# Swaps in an antibody Fv against a bacterial NIPSNAP domain-containing protein

The surface that the binder covers on this bacterial NIPSNAP domain-containing protein is mostly helical and rich in charge. One helical stretch mixes acidic and basic side chains with histidine and tryptophan, while another offers glutamates, a lysine and an isoleucine. Every structure and binding outcome here comes from computation, with no experimental measurement behind it.

Target sequence, possibly one domain of the protein: MLHLMYLLKPTQKAHLDMTAFWHWVEKRDEWFYRTLEMTGERRWYVRTIGDNVHCLEHYVTFADEAAWGQYRSAVSKLCKDPEWEKIRTEQSLWWEILDSSLLNDAPFIVNLRK

Starting Fv: VH: QVQLQESGAEVMKPGASVKISCKATGYTFTGYWMEWVKQRPGHGLEWIGEINPRSGSTYYNEKFKGKATFTADTSSNTAYMQLSSLTSEDSAVYYCARDSFVFDYWGQGTTLTVSS VL: DIELTQSPATLSVTPGDSVSLSCRASQSVLTNLHWYQQKSHESPRLLIKYASTLESGIPSRFSGSGSGTDFTLSINSVETEDFGMYFCQQNDLLPYTFGGGTKLEIK

Modelled complex:
Amino acid sequence: MLHLMYLLKPTQKAHLDMTAFWHWVEKRDEWFYRTLEMTGERRWYVRTIGDNVHCLEHYVTFADEAAWGQYRSAVSKLCKDPEWEKIRTEQSLWWEILDSSLLNDAPFIVNLRK
Amino acid sequence: QVQLQESGAEVMKPGASVKISCKATGYTFTGYWMEWVKQRPGHGLEWIGEINPRSGSTYYNEKFKGKATFTADTSSNTAYMQLSSLTSEDSAVYYCARDSFVFDYWGQGTTLTVSS
Amino acid sequence: DIELTQSPATLSVTPGDSVSLSCRASQSVLTNLHWYQQKSHESPRLLIKYASTLESGIPSRFSGSGSGTDFTLSINSVETEDFGMYFCQQNDLLPYTFGGGTKLEIK
Repeated sequence: MLHLMYLLKPTQKAHLDMTAFWHWVEKRDEWFYRTLEMTGERRWYVRTIGDNVHCLEHYVTFADEAAWGQYRSAVSKLCKDPEWEKIRTEQSLWWEILDSSLLNDAPFIVNLRK
Repeated sequence: QVQLQESGAEVMKPGASVKISCKATGYTFTGYWMEWVKQRPGHGLEWIGEINPRSGSTYYNEKFKGKATFTADTSSNTAYMQLSSLTSEDSAVYYCARDSFVFDYWGQGTTLTVSS
Repeated sequence: DIELTQSPATLSVTPGDSVSLSCRASQSVLTNLHWYQQKSHESPRLLIKYASTLESGIPSRFSGSGSGTDFTLSINSVETEDFGMYFCQQNDLLPYTFGGGTKLEIK
């Protein structure tokens, strides 16, 4: 299973009205993934201790690399639609993308590693 | 074909409660927020609030807090709005609408009449 | 709450006329302003989204413009089927709000 992670920093606009920000995040989550059926579970977290406190971590899962490839292709096609792209780019009013990464499940070979 | 089918017209007495349904067909119910809108005769449109059918998250216009309560049943693809402690001011047409950052599909409307 | 003020309240025209309907917001809504048509005894119908994007299936005689606080819905060569109520709506900030409407009626 693959996990795509985004690290997101709320803007000054977001900090002025965090209720509006979280409402926007909820709306955007449904909108962005609406046609992206190759995605699995989605998770949202807020960092509370350490670096980048109060930034968001967002995870989305993919069953395998084929699903990941389908996702990349689908998003690339959506970005070519001017209406979709207009909505997508409005995200810069609310957050800055600081980082992204793609993770695999850890191999569990517990009995062999002692 | 996206369709939102609301429950039929209701005639109620003051102080009662009513539950209006909005059955969704032709799309993935849990993929869209459901909006509720009030229209009184000769008046404009008032946004009541919304529900996310997947998470159950709700937002209410302050004017309708304590008046309206939203629920959703994902097994029947139906959203509900309950109106409590009815008064003549609640007599209106009530719409459900699907939200895709715009209200792109609307129910046919449910007429509520509250009279003593 | 963001107040949307529509003008004129009523617009009486002859079929074939071109008209413009105004919607003014009490504060900026960016381009998060949408237009709906409601004919007598019908549900609202989405016409224009994001100030200027025509919804699929809507005749090209309808157009929208504006951003921030001042928005316009234009109808080039009004047809008899266009008579009814027109509402603007913002979804930039909770609570979502609608304008009071403009009635387009036959002269």

Numbering runs sequentially along each chain and follows no antibody scheme. Binder residues are marked VH or VL, and unmarked residues belong to the target. At the start, VH lies along the stretch from H23 to R34, while VL reaches H23 on one side and E83, K86 and I87 on the other. Each variant is made from, and compared with, the reference: the best design so far, initially the starting Fv.

1. Problem: What does VH Y32P/W33F do in CDR-H1? Solution: It comes out far behind in the prediction. In the reference, VH Y32 rests against R34, and VH W33 against E26 and K27. The variant cannot be placed reliably on the target, so its contacts are unknown. Proline removes an aromatic ring and constrains the backbone, which might disturb the loop, but this pair alone cannot show which swap is responsible.

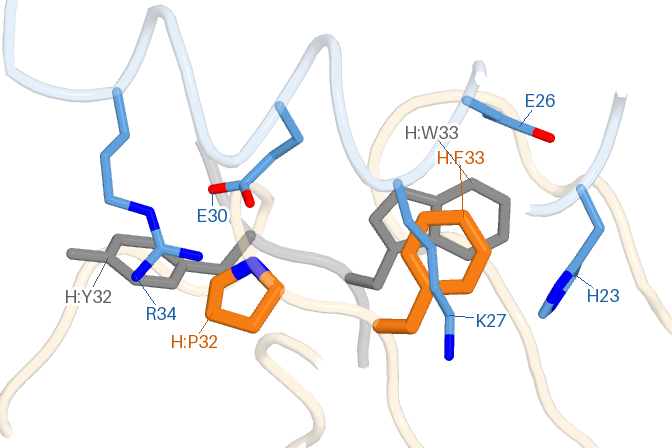
VH Y32P/W33F near target H23, E26, K27, E30 and R34, with old side chains in gray, new ones in orange and target residues in blue. In every panel, a dashed line is a polar contact in that particular model; only those that persist from model to model count as bonds in the text.

2. Problem: How does VH G31M, which adds a side chain in CDR-H1, fare? Solution: It finishes about level in the prediction and is not kept. Methionine preserves the glycine's hydrogen bond to R34, a backbone interaction that needs no particular side chain. Elsewhere, VH W33 meets H23, and VH N52 and VH S55 gain hydrogen bonds to E26. VH R54 loses its salt bridge to D29 and VH Y59 its hydrogen bond to E26, so gains and losses may cancel.

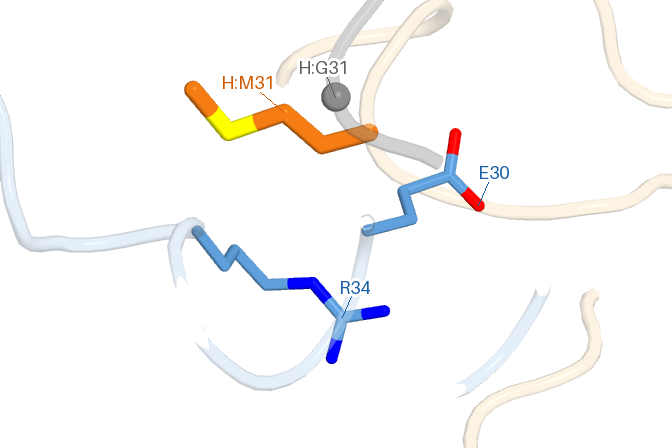
VH G31M with target E30 and R34.

3. Problem: What follows from VH Y32D/S57L, in CDR-H1 and CDR-H2? Solution: The pair is predicted to weaken binding greatly, and no dependable complex emerges. Aspartate could in principle pair with R34, but it lacks the broad face that VH Y32 lays against that arginine. Leucine cannot make the side-chain hydrogen bond that VH S57 offers E26. Either loss could matter.

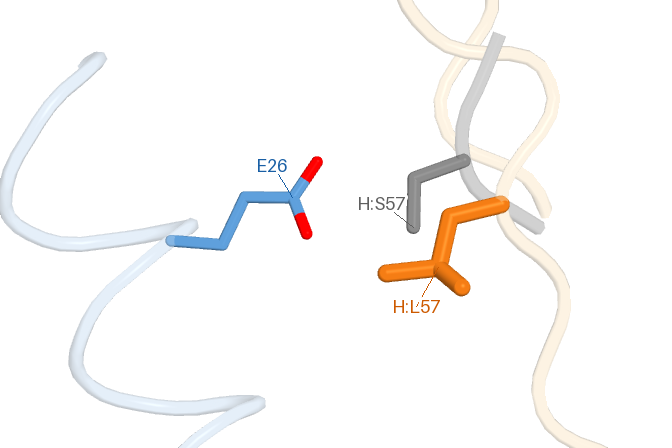
VH S57L with target E26.

4. Problem: Where does VH E50S/D99L, in CDR-H2 and CDR-H3, stand against the reference? Solution: It falls far behind in the prediction. Both original acids form salt bridges with K27, and VH E50 also touches and hydrogen-bonds to H23. The variant's position on the target is too uncertain to read. Removing the lysine's negative partners is a plausible cause, though the share of each swap is unknown.

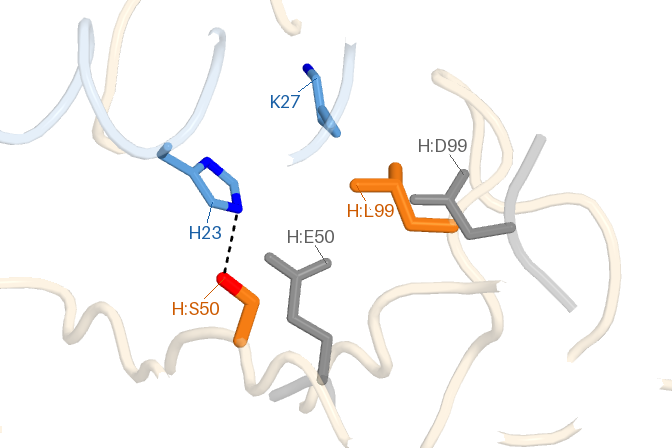
VH E50S/D99L with target H23 and K27.

5. Problem: What happens with the amide side chains of VH G31N/Y32Q in CDR-H1? Solution: Predicted binding weakens sharply, leaving no trustworthy arrangement to inspect. The reference holds R34 through the backbone of VH G31 and the ring of VH Y32. Amides can hydrogen-bond but offer no comparable flat surface. Every variant so far that removes this ring fares badly, although always alongside another swap.

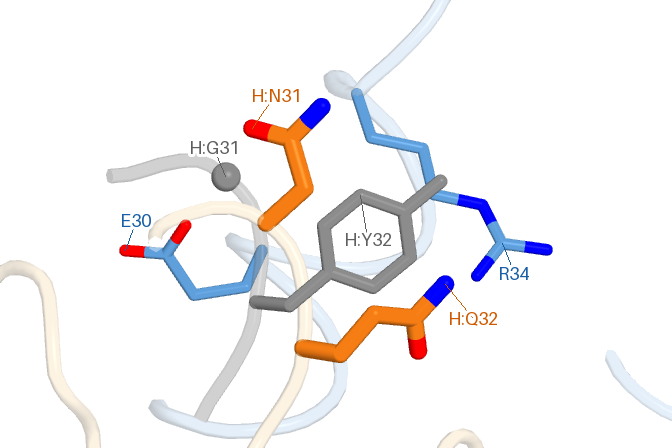
VH G31N/Y32Q with target E30 and R34.

6. Problem: What is the effect of VH Y59I in CDR-H2? Solution: This single swap comes out far behind in the prediction. The tyrosine lies against H23 and hydrogen-bonds to E26, whereas the isoleucine variant yields no credible placement. Isoleucine is shorter, branched and without a hydroxyl. Since variant 2 loses the hydrogen bond without an overall penalty, the ring's fit against H23 may be the larger loss.

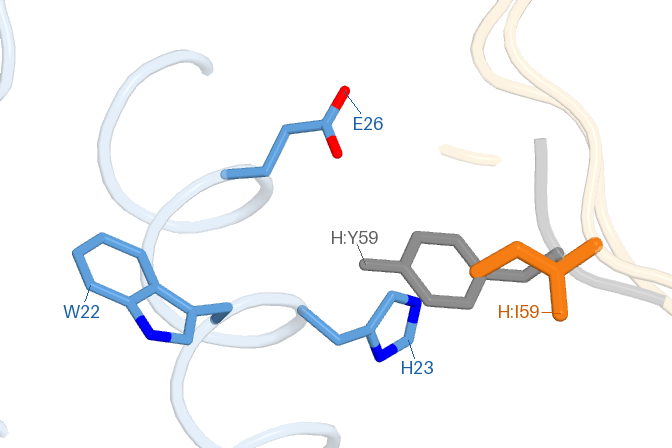
VH Y59I with target W22, H23 and E26.

7. Problem: How does VH G31Y in CDR-H1 compare? Solution: It is predicted to weaken binding. The glycine's backbone bonds to R34, but with tyrosine the complex is too uncertain to tell whether that bond survives. Methionine is tolerated here, so simply having a side chain is not the difficulty. A broad, rigid ring may be harder to accommodate than a flexible chain.

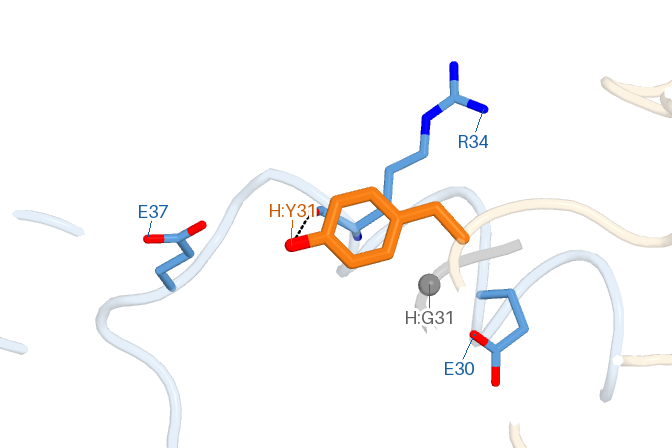
VH G31Y with target E30, R34 and E37.

8. Problem: What does VH W33F do on its own in CDR-H1? Solution: It comes out ahead in the prediction and becomes the reference. Phenylalanine keeps the tryptophan's contacts with E26 and K27. Nearby, VH N52 gains hydrogen bonds to E26 and E30, and VH S55 to E26. The smaller ring may let CDR-H2 settle closer to these glutamates. This also points to the proline as the likely trouble in variant 1.

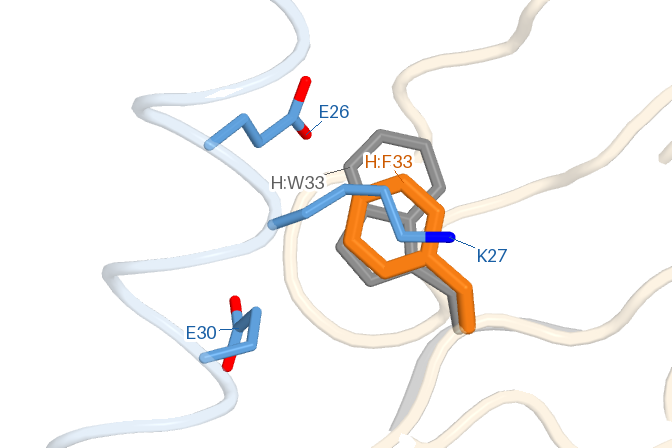
VH W33F with target E26, K27 and E30.

9. Problem: How does the prediction respond to VL T31P in CDR-L1? Solution: The variant comes out behind. VL T31 hydrogen-bonds to K86, while proline has no polar side chain and only grazes E90. VL T53 picks up a hydrogen bond to K86, and VL D92 a salt bridge to K13. These apparently do not make up for the lost bond or for proline's constraint on the loop.

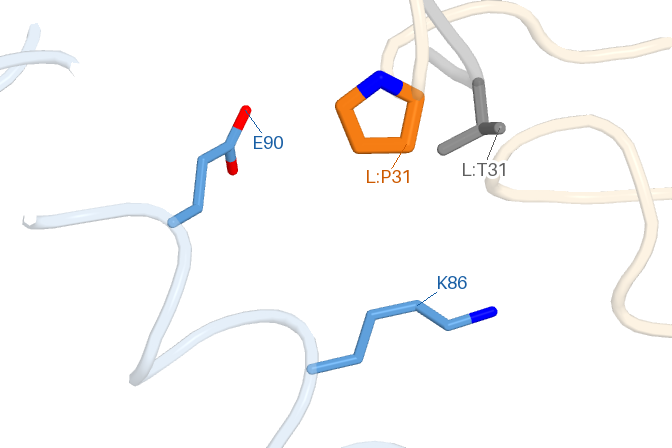
VL T31P with target K86 and E90.

10. Problem: What comes of VH S55A/VL T31D, in CDR-H2 and CDR-L1? Solution: The pair is predicted to strengthen binding, and both swaps enter the reference. VH A55 gives up the serine's hydrogen bond to E26 and hardly reaches that residue. VL D31 replaces the threonine's hydrogen bond to K86 with a salt bridge, though it also sits near the like charge of E90. The new charge pair is an attractive explanation, but neither swap is tested alone.

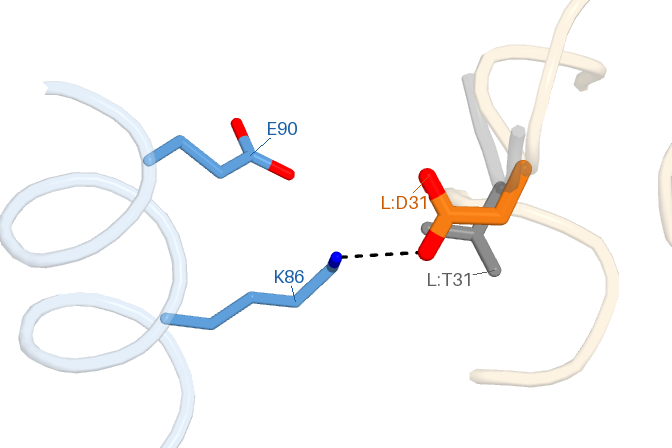
VL T31D with target K86 and E90.

11. Problem: How does VH Y32F/F33W, which changes neighboring rings in CDR-H1, fare? Solution: It trails the reference in the prediction. VH Y32 both leans on R34 and hydrogen-bonds to it, and phenylalanine keeps only the leaning contact. Tryptophan extends the contacts of VH F33 from E26 and K27 to H23 and E30, yet VH N52 loses its bond to E30. This fits variant 8 and suggests that extra bulk costs polar contacts, though the missing hydroxyl may contribute too.

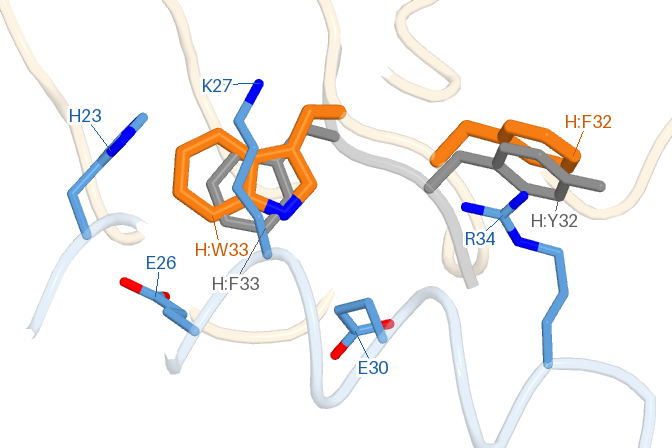
VH Y32F/F33W with target H23, E26, K27, E30 and R34.

12. Problem: What does a positive charge from VL T53R do in CDR-L2? Solution: Predicted binding is essentially unchanged, and the reference stays. The threonine touches E83, while the arginine lies against K86 instead. No salt bridge to E83 forms, so the swap appears to trade one modest contact for another.

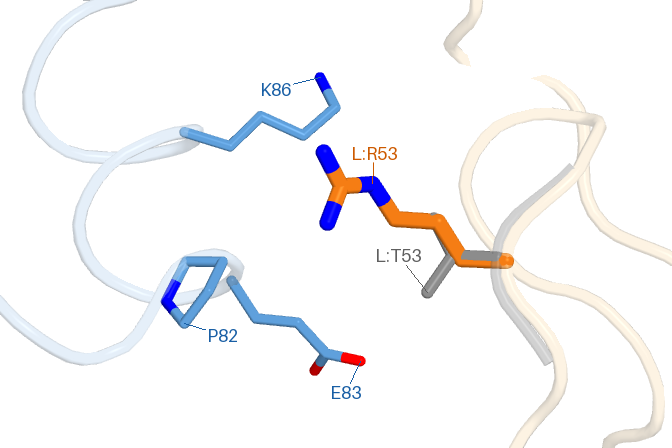
VL T53R with target P82, E83 and K86.

13. Problem: What is the result of VH S100N in CDR-H3? Solution: It draws level in the prediction and is not adopted. Serine and asparagine each hydrogen-bond to R34. Either small polar side chain seems able to do the job.

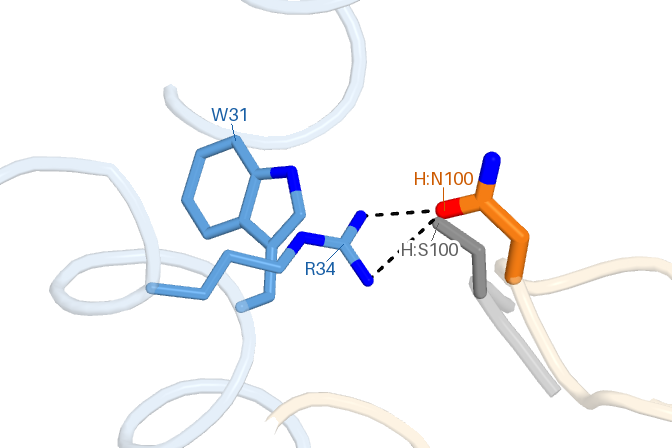
VH S100N with target W31 and R34.

14. Problem: How does VL L54H in CDR-L2 compare with the reference? Solution: The prediction is about the same, so the leucine stays. Neither residue makes a consistent contact with the target, which probably explains why the change in polarity matters little.

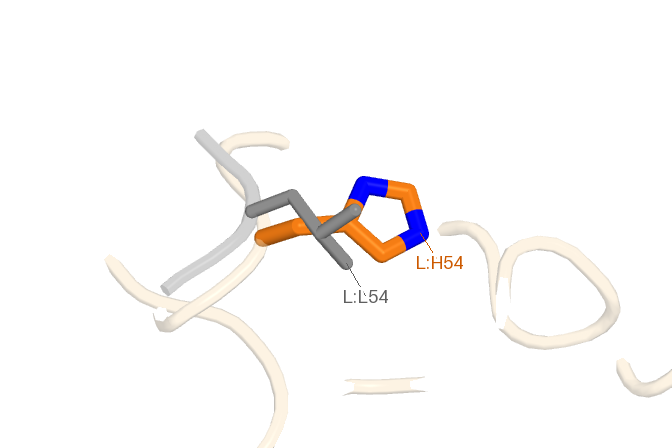
VL L54H, with no target residue close enough to be drawn.

15. Problem: What happens with VH F101H/VL Y96E, in CDR-H3 and CDR-L3? Solution: The pair is predicted to weaken binding. VH F101 nestles against K27, R28, W31 and I87, but the smaller, more polar histidine keeps only W31 and I87. VL E96 turns the tyrosine's hydrogen bond to K27 into a salt bridge, and VH S100 loses its bond to R34. Another acid may add little beside a lysine that already has acidic partners, while the lost packing may be costly. The two effects cannot be separated here.

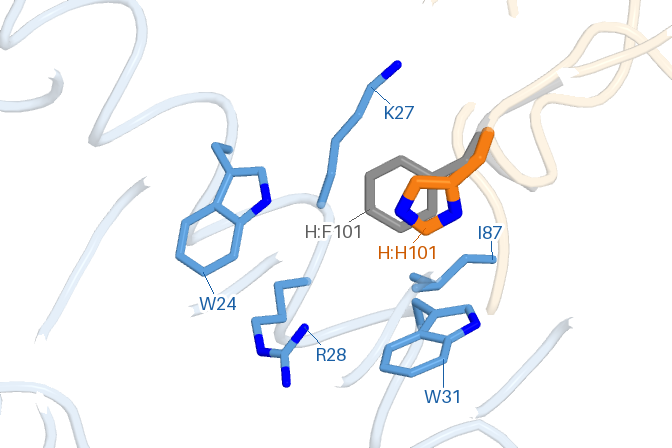
VH F101H with target W24, K27, R28, W31 and I87.

16. Problem: What does VH F103I do in CDR-H3? Solution: It moves ahead in the prediction and is carried into the reference. Neither side chain has a lasting contact with the target, so direct contacts do not explain the gain. VH F101 does newly reach W24, suggesting that the smaller residue lets the loop seat differently.

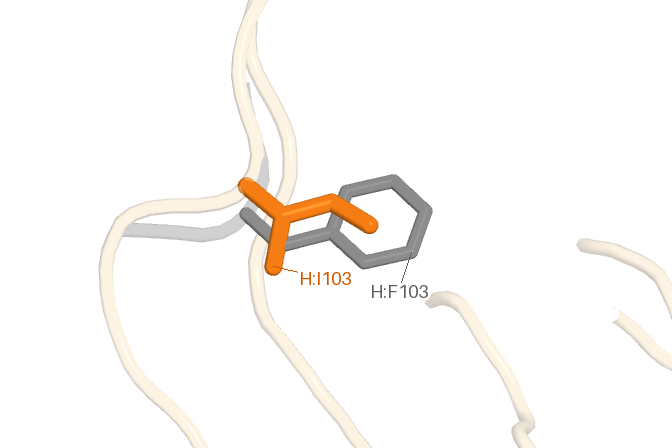
VH F103I, with no target residue close enough to be drawn.

17. Problem: How does VL L94G in CDR-L3 fare? Solution: It comes out behind in the prediction and is dropped. The leucine rests against H23, and glycine, with no side chain, loses that contact. VH Y59 gains packing against E26, apparently too little to offset the lost cover of H23 or a more flexible loop.

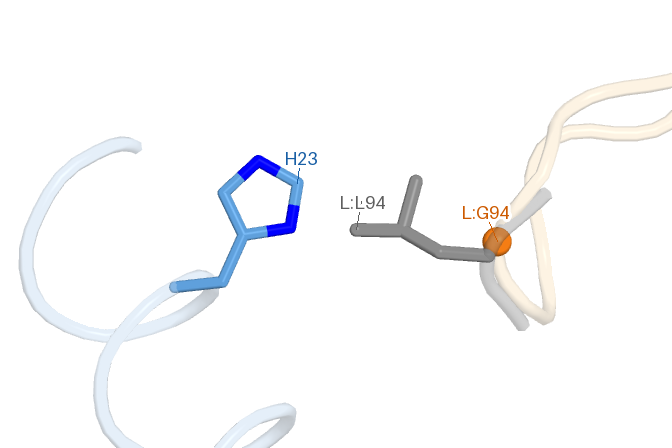
VL L94G with target H23.

The best design carries VH W33F/S55A/F103I and VL T31D. It comes out far ahead of the start in the prediction, with a confidently modelled interface.

Final Fv: VH: QVQLQESGAEVMKPGASVKISCKATGYTFTGYFMEWVKQRPGHGLEWIGEINPRAGSTYYNEKFKGKATFTADTSSNTAYMQLSSLTSEDSAVYYCARDSFVIDYWGQGTTLTVSS VL: DIELTQSPATLSVTPGDSVSLSCRASQSVLDNLHWYQQKSHESPRLLIKYASTLESGIPSRFSGSGSGTDFTLSINSVETEDFGMYFCQQNDLLPYTFGGGTKLEIK

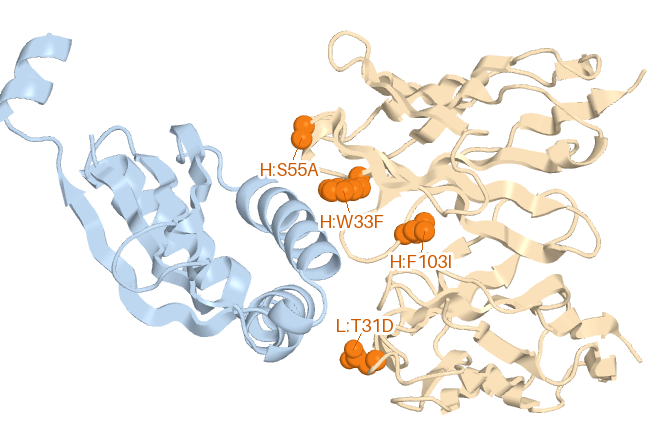
The whole final complex, with the target in pale blue, the binder in pale orange and side chains that differ from the start as orange spheres.

The predictions favor a binder that meets this target's charges with matching partners and lays rings and nonpolar side chains between them. K27 is held by the acids VH E50 and VH D99, with a hydrogen bond from VL Y96. H23 favors cover from the aromatic VH Y59 and the aliphatic VL L94. E26 and E30 suit phenylalanine over tryptophan at VH 33, with hydrogen bonding from VH N52 and VH S57, while VH R54 pairs with D29 and E30.

In the favored design, R34 meets a tyrosine at VH 32 and a small polar residue at VH 100. The hydrophobic ring of VH F101 spans W24, K27, R28, W31 and I87, apparently helped by isoleucine at VH 103. On the other helical stretch, VL D31 pairs with K86, VL K49 pairs with E83, and VL Y50 lies against K86 and I87.

The predictions argue against tyrosine at VH 31, proline at VL 31, and stripping away the side chains that cover H23. Replacing VH Y32 or VH F101, or removing the acids around K27, also looks unfavorable, though that evidence comes only from combined swaps.